# Reshaping a minibinder against a DUF424 family protein

The surface our binder covers is built largely from strands, with hydrophobic side chains across much of it and a few charged ones among them. It belongs to a DUF424 family protein from a Candidatus Aenigmatarchaeota archaeon.

Here is the target: MPVVLDMPSNKFWSKVVKTKFDVLVAICDENIVGKEIEIERGFKVVASERFYKEKLINEEEAIELMKEATIGNLLGENIVKLAIEKNIISPEGVILIGEIPHAQFVKI

And here is our starting minibinder, 70 residues long: ERVLRAREVRGRIVLELDDGQEIVNINAFIFRRPSGKLVVIELRDDEPVYVEFDNVRVVKSSDIPVSVVR

Modelled complex:
Amino acid sequence: MPVVLDMPSNKFWSKVVKTKFDVLVAICDENIVGKEIEIERGFKVVASERFYKEKLINEEEAIELMKEATIGNLLGENIVKLAIEKNIISPEGVILIGEIPHAQFVKI
Amino acid sequence: ERVLRAREVRGRIVLELDDGQEIVNINAFIFRRPSGKLVVIELRDDEPVYVEFDNVRVVKSSDIPVSVVR
């Protein structure tokens, strides 16, 4: 009898920079970092590896980082959806970079 | 190296760096202080560099993806 395996969880690239006053957290869906995103014909940007790619994390770790962050930068359908589910951001704060959801947040 | 200019392009913030590169919202931390100043934080070799803009005539608040978390 096969054992029902846990569904694969989403993975994210993350970077955390702590200063005296801020916890800066950048999180990007695993499959987006380092790739070109076409915003419109002839206008492309790259989700920078230097900005996002430090540590590969799972959803539980991403939630903890977003709760610790004083300033957050989120890129990707999965991380943005997770952040909405956990009330880190509101849907009204989401924009599209090309077809990819993006949100930033700051805590007072 | 620092952000020289910010401009709005089709509802997004495009940042021009002193080395001629351009980035959009996704490669910097961007938020607005209660004073109305736009703050941009870029990571240079993992060191945060804070830049504030007093006169942000091309940025609409509804176009900045900023959420406040309680």

Every structure and every verdict on binding comes from computation, with nothing measured. A script chooses the swaps, and each mutant is built on the running best and compared with it.

## R12I and D46N

We begin with R12I plus D46N, whose predicted binding is on par with that of the starting design. Binder Arg12 lies against target Ile39 and Ile97 and hydrogen-bonds to the Leu96 backbone. Isoleucine gives up that bond but adds target Phe43. At binder loop position 46, a salt bridge to target Lys15 becomes a hydrogen bond. These trades may be minor or may cancel, and we keep neither swap.

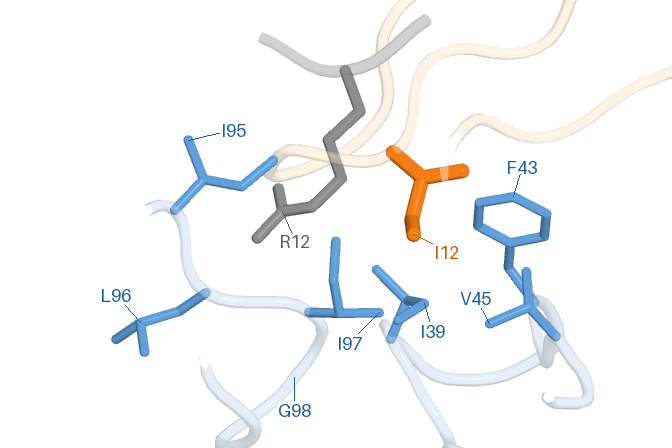
R12I beside target Ile39, Phe43 and Ile97, with the old side chain gray, the new one orange and target residues blue. Only one of the repeated predictions is pictured each time, with dashes for its possible hydrogen bonds; the discussion ignores those that don't recur across predictions.

## N27I and V68W

N27I with V68W is predicted to be detrimental to binding. Binder Asn27, in a loop, hydrogen-bonds to the backbone of target Val46 and Ser48, which an isoleucine side chain cannot do. Its neighbours Asn25 and Ala28 also lose backbone bonds to target Gln104. Binder Trp68 settles against target Val106 and Ile108, but that packing apparently cannot pay for the missing bonds.

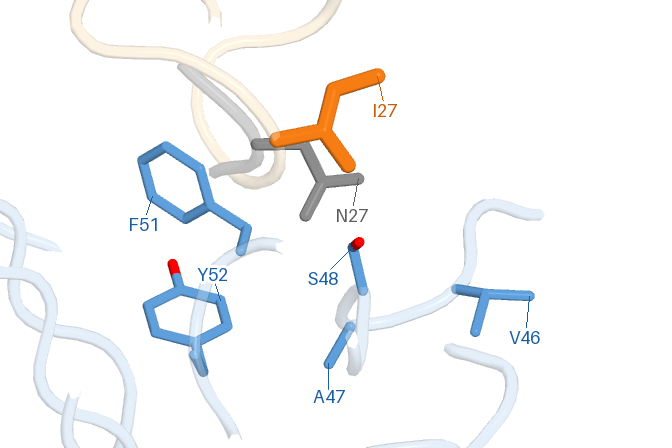
N27I with target Val46, Ser48 and Phe51.

## V24T and F29W

As I read the prediction, V24T with F29W is a non-event for binding. Binder Phe29 fills a broad site lined by target residues including Leu24, Phe51 and Ile71. Tryptophan keeps those contacts and bonds to the target's Val25 backbone, so there seems to be room for a larger ring. Binder Thr24, meanwhile, only grazes target Val45. We stay with the starting design.

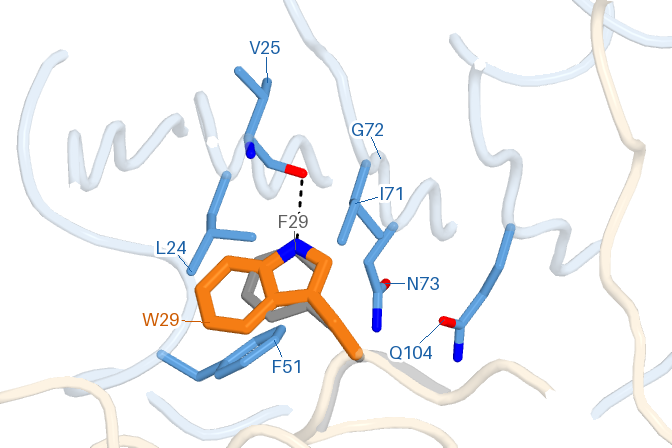
F29W among target Leu24, Val25, Phe51 and Ile71.

## F31I and Y50R

After F31I and Y50R, the computed affinity is about the same. Isoleucine at binder position 31 covers target Ile71 and Val106, as phenylalanine does. Arginine at binder position 50 loses the tyrosine's hydrogen bond to target Asp22, and the binder shifts. That bond looks dispensable in this setting, but neither swap goes forward.

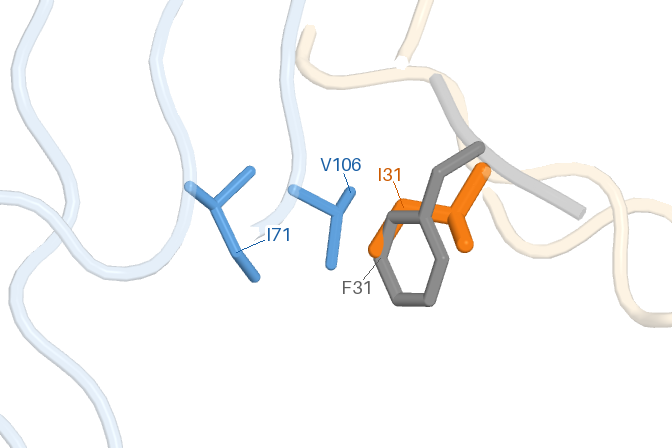
F31I facing target Ile71 and Val106.

## R10H and I41Q

R10H with I41Q greatly weakens predicted binding. Binder Arg10 normally forms a salt bridge with target Glu40, and binder Ile41 rests on target Leu24. The mutant cannot be placed reliably, so we have no new contacts to read. Losing the charge could hurt, as could putting a polar amide against leucine.

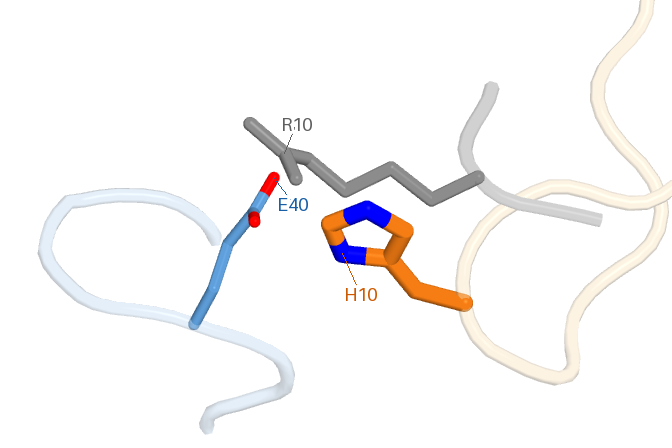
R10H with target Glu40.

## D46Y and Y50L

Modelled binding with D46Y and Y50L worsens. Binder Tyr46 merely brushes target Lys15 where aspartate makes a salt bridge, and binder Leu50 cannot hydrogen-bond to target Asp22. Since we have seen the Asp22 bond go without a net penalty, I suspect the loss at Lys15, or the two losses together.

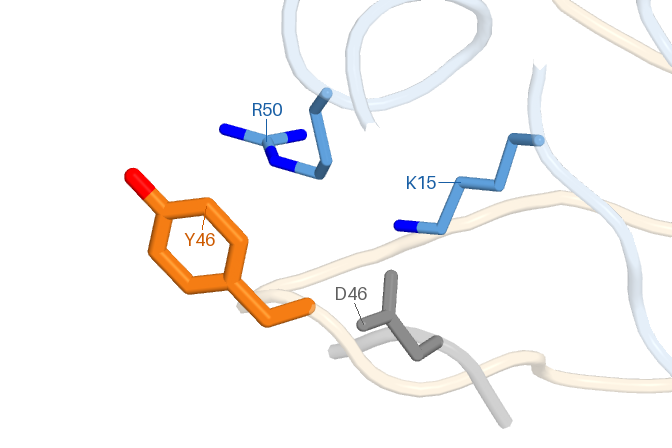
D46Y near target Lys15 and Arg50.

## V14M and P65G

Next we assess V14M plus P65G, and its predicted binding is far stronger than that of the running best. Binder Pro65, in the loop before the last strand, hardly reaches target Gln104 and Phe105. Glycine makes a backbone-to-backbone hydrogen bond with that Gln104. It has the amide hydrogen and flexibility that proline lacks, which plausibly helps the binder's last strand pair with the target's.

Binder Met14 touches target Phe43, as valine does, and binder Asn25 gains packing against target Ile97 and His102, though some other contacts are lost. We cannot divide the credit. Both swaps enter the new running best.

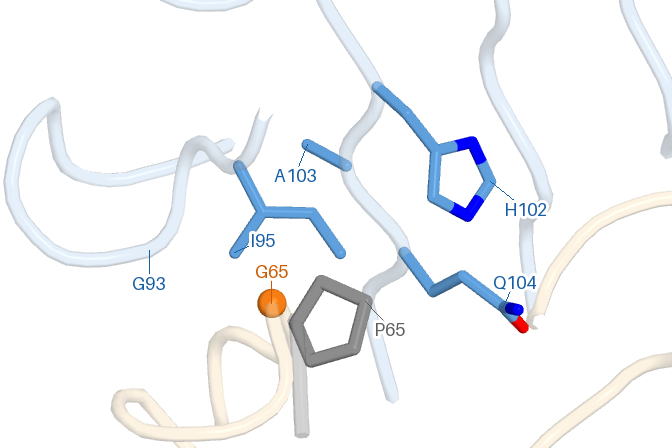
P65G alongside target His102, Ala103 and Gln104.

## F31Y and Y50F

Relative to that running best, F31Y with Y50F is expected to be neutral for binding. One ring gains a hydroxyl and the other loses one. Binder Tyr31 still covers target Ile71 and Val106, while binder Phe50 gives up the bond to target Asp22, which again seems to matter little. We keep neither.

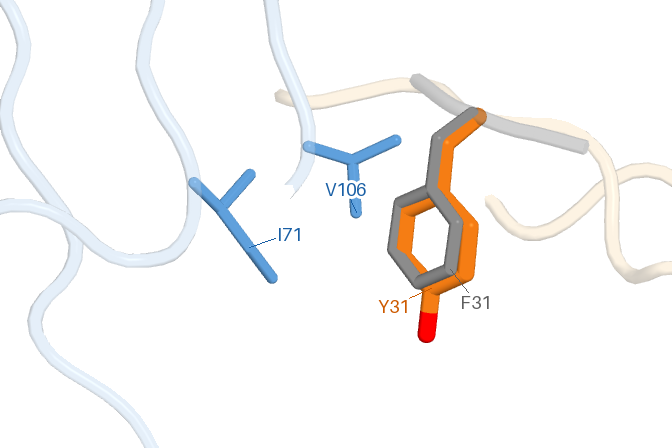
F31Y next to target Ile71 and Val106.

## I26V and V69H

I read I26V with V69H as a predicted loss for binding. Binder Ile26 nestles among target Val45, Leu75, Ile97 and His102. The shorter valine loses Val45 and His102, although it picks up target Tyr52. Binder His69 preserves the strand pairing and adds a bond to the target's Ile88 backbone. My guess is that a less well filled pocket outweighs those additions.

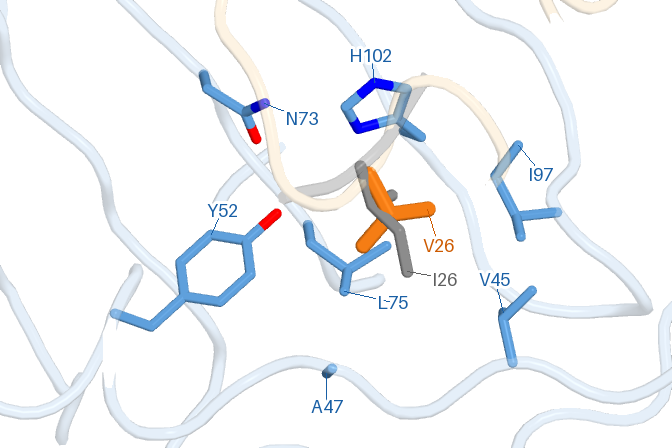
I26V amid target Val45, Tyr52, Leu75, Ile97 and His102.

## N27F and V68W

After N27F and V68W, the modelled affinity is much lower. Binder Phe27 spreads over the target from Val45 to Ser48 and onto Phe51 and Tyr52, but forfeits asparagine's hydrogen bonds. The binder moves, and its Trp68 finds no stable partner where valine touches target Ile108. Broader packing seems a poor substitute for those bonds, though V68W accompanies both hydrophobic swaps at 27 and may share the blame.

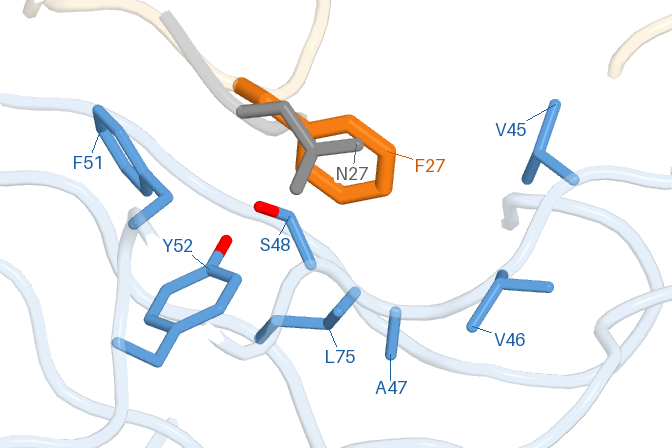
N27F with target Val45, Val46, Ser48, Phe51 and Tyr52.

## F31G and S67P

F31G with S67P sharply weakens computed binding. Glycine leaves target Ile71 and Val106 almost untouched by binder position 31. Binder Ser67 pairs its backbone with target Gln104 and Val106 and bonds to the Ser90 backbone. Proline, poorly suited to strands, loses all those bonds, and the binder shifts. Either change could account for the damage.

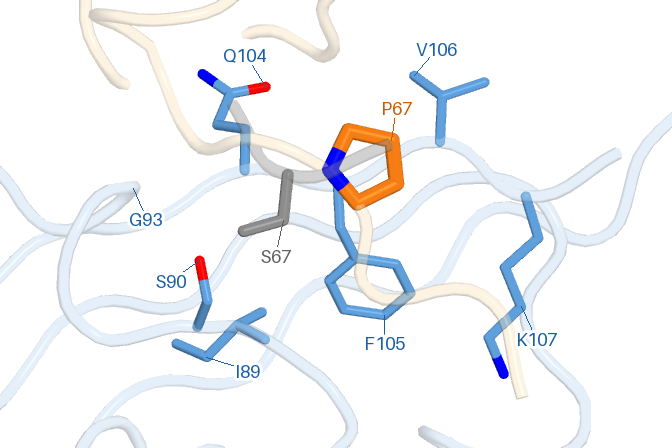
S67P beside target Ser90, Gln104 and Val106.

## V24N and F31W

Predicted binding with V24N and F31W worsens greatly. Binder Val24 touches target Ile39, Phe43 and Val45, and the polar asparagine keeps only Val45. Binder Trp31 retains target Ile71 and Val106. The lost hydrophobic packing is the visible suspect, but I cannot exclude a cost from tryptophan's bulk.

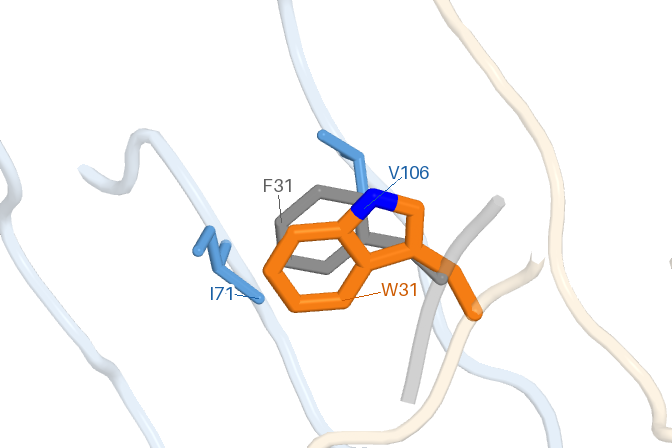
F31W opposite target Ile71 and Val106.

## I41R and S67Y

Now we assess I41R plus S67Y, whose modelled binding is far weaker than that of the running best. No trustworthy arrangement of the complex emerges, so we reason from the old contacts. Binder Arg41 would bring charge to the hydrophobic target Leu24, and binder Tyr67 would put a large ring where serine fits against target Ile89 and Ser90.

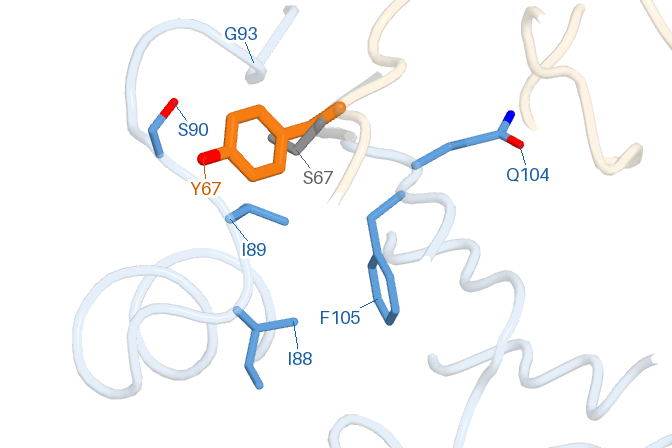
S67Y with target Ile89, Ser90 and Gln104.

## L43Y and V69Y

L43Y with V69Y is expected to be detrimental to binding. Binder Tyr43 keeps leucine's contacts with target Val17 and Phe51 and adds Lys15. Binder Tyr69 keeps the strand pairing, trades target Lys107 for Ile88, Ile89 and Phe105, and adds hydrogen bonds to the target backbone. The contacts look richer, so they do not explain this result.

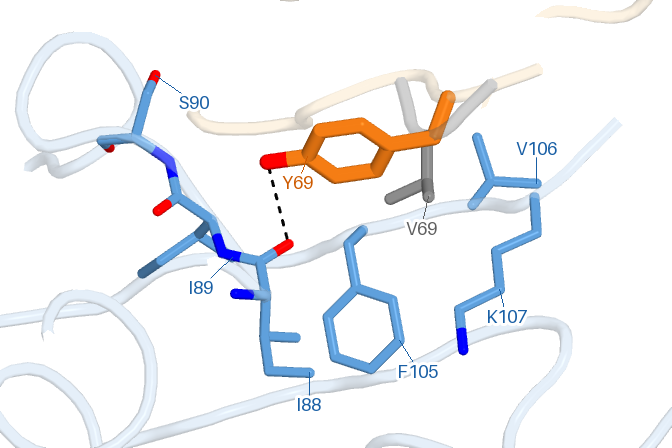
V69Y near target Ile88, Ile89, Phe105 and Lys107.

## N27H and G65H

The way I see the prediction, N27H with G65H is a large loss for binding. Binder His27 keeps the bonds to target Val46 and Ser48, but binder His65 loses glycine's backbone bond to target Gln104. Binder Met14 also leaves target Phe43. I lean toward position 65 as the cause, perhaps because a side chain disfavours the backbone shape needed there.

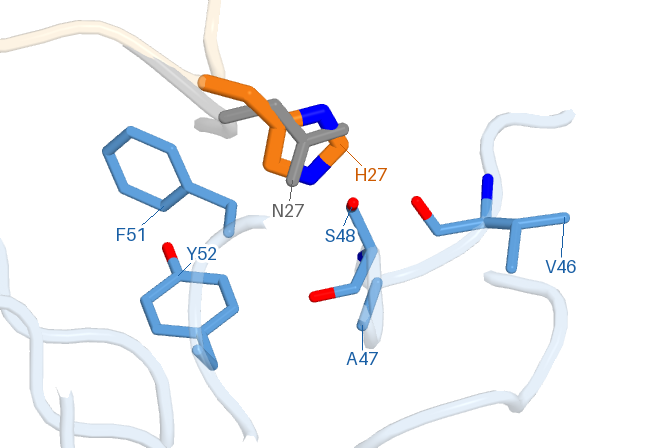
N27H alongside target Val46, Ser48, Phe51 and Tyr52.

## E8I and G65D

After E8I and G65D, the predicted affinity is far lower. Binder position 8, on the first strand, has no lasting target contact with either side chain. Binder Asp65 loses the bond to target Gln104, the binder shifts, and packing against target Ile39 and Phe43 suffers. Aspartate and histidine both have a backbone amide hydrogen, so glycine's small size or flexibility probably matters too.

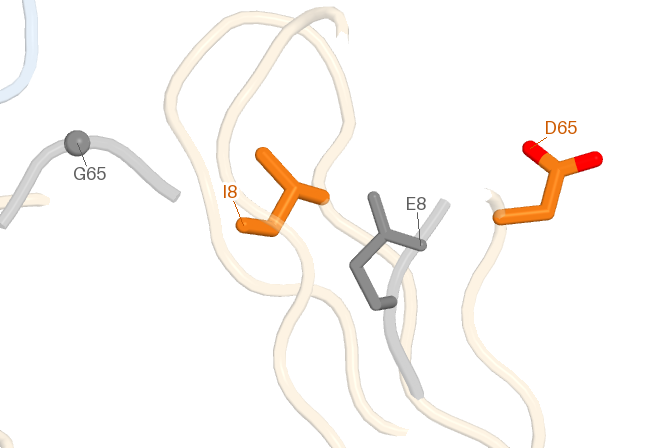
G65D and E8I, with the old binder laid onto the new pose and no target residue near enough to draw.

## E8I and Q21V

E8I with Q21V strengthens predicted binding. Binder Ile8 again stays clear of the target. On the binder's third strand, Gln21 has no regular target partner, whereas valine meets target Phe43. Nearby, binder Ile23 gains target Ile39 and Phe43, while binder Val24 and Asn25 give up some packing. Better cover of this hydrophobic patch is the likely explanation, although Q21V is never tested alone. Both swaps are kept.

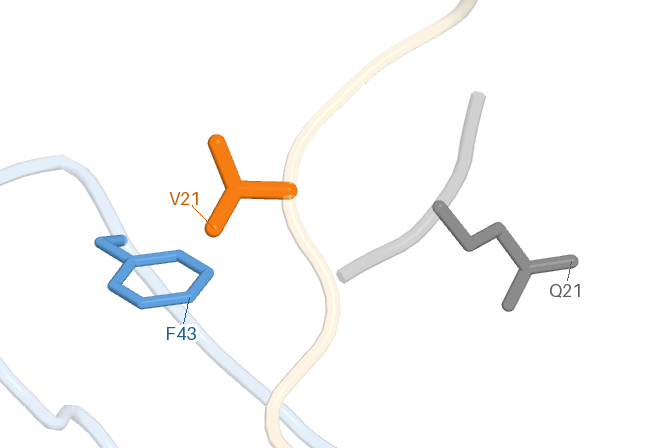
Q21V beside target Phe43, with the old binder laid onto the new pose.

## E8I, V14M, Q21V and P65G together

The overall best carries these four swaps, and its predicted binding is far stronger than that of the start, with a confidently modelled interface.

Here is its sequence: ERVLRARIVRGRIMLELDDGVEIVNINAFIFRRPSGKLVVIELRDDEPVYVEFDNVRVVKSSDIGVSVVR

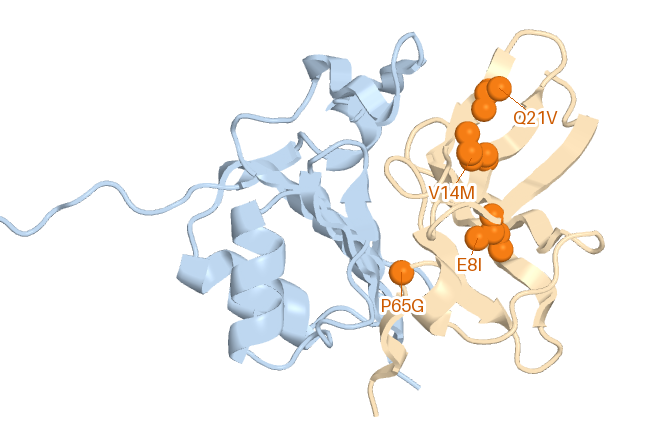
The whole final complex, with the target pale blue, the binder pale orange and side chains that differ from the start as orange spheres.

## What this target wants

First, the predictions favor a binder strand that pairs with target Gln104, Val106 and Ile108. They prefer glycine leading into it at binder position 65, a small serine at 67 and valine at 69.

Second, they favor a well fitted hydrophobic centre. Binder Ile26 fills the pocket by target Leu75 and Ile97, and an aromatic ring at binder position 29 sits among target Leu24, Phe51 and Ile71. Binder Ile41 and Leu43 extend that packing, and position 31 appears to accept phenylalanine, tyrosine or isoleucine. Target Ile39 and Phe43 suit aliphatic partners such as binder Val21 and Ile23.

Third, they favor keeping certain polar contacts: binder Asn27 to the target backbone, probably binder Arg10 to target Glu40, and aspartate or asparagine at binder position 46 for target Lys15. Binder Tyr50 looks more negotiable.

Because the swaps come in pairs, the warnings are inferences. On the binder, the predictions argue against replacing Gly65, putting proline or bulk at 67, shortening 26, stripping the side chain from 31, making 41 polar or making 27 hydrophobic. Be wary, too, of adding large rings just to touch more of the target, since no mutant that does so improves predicted binding.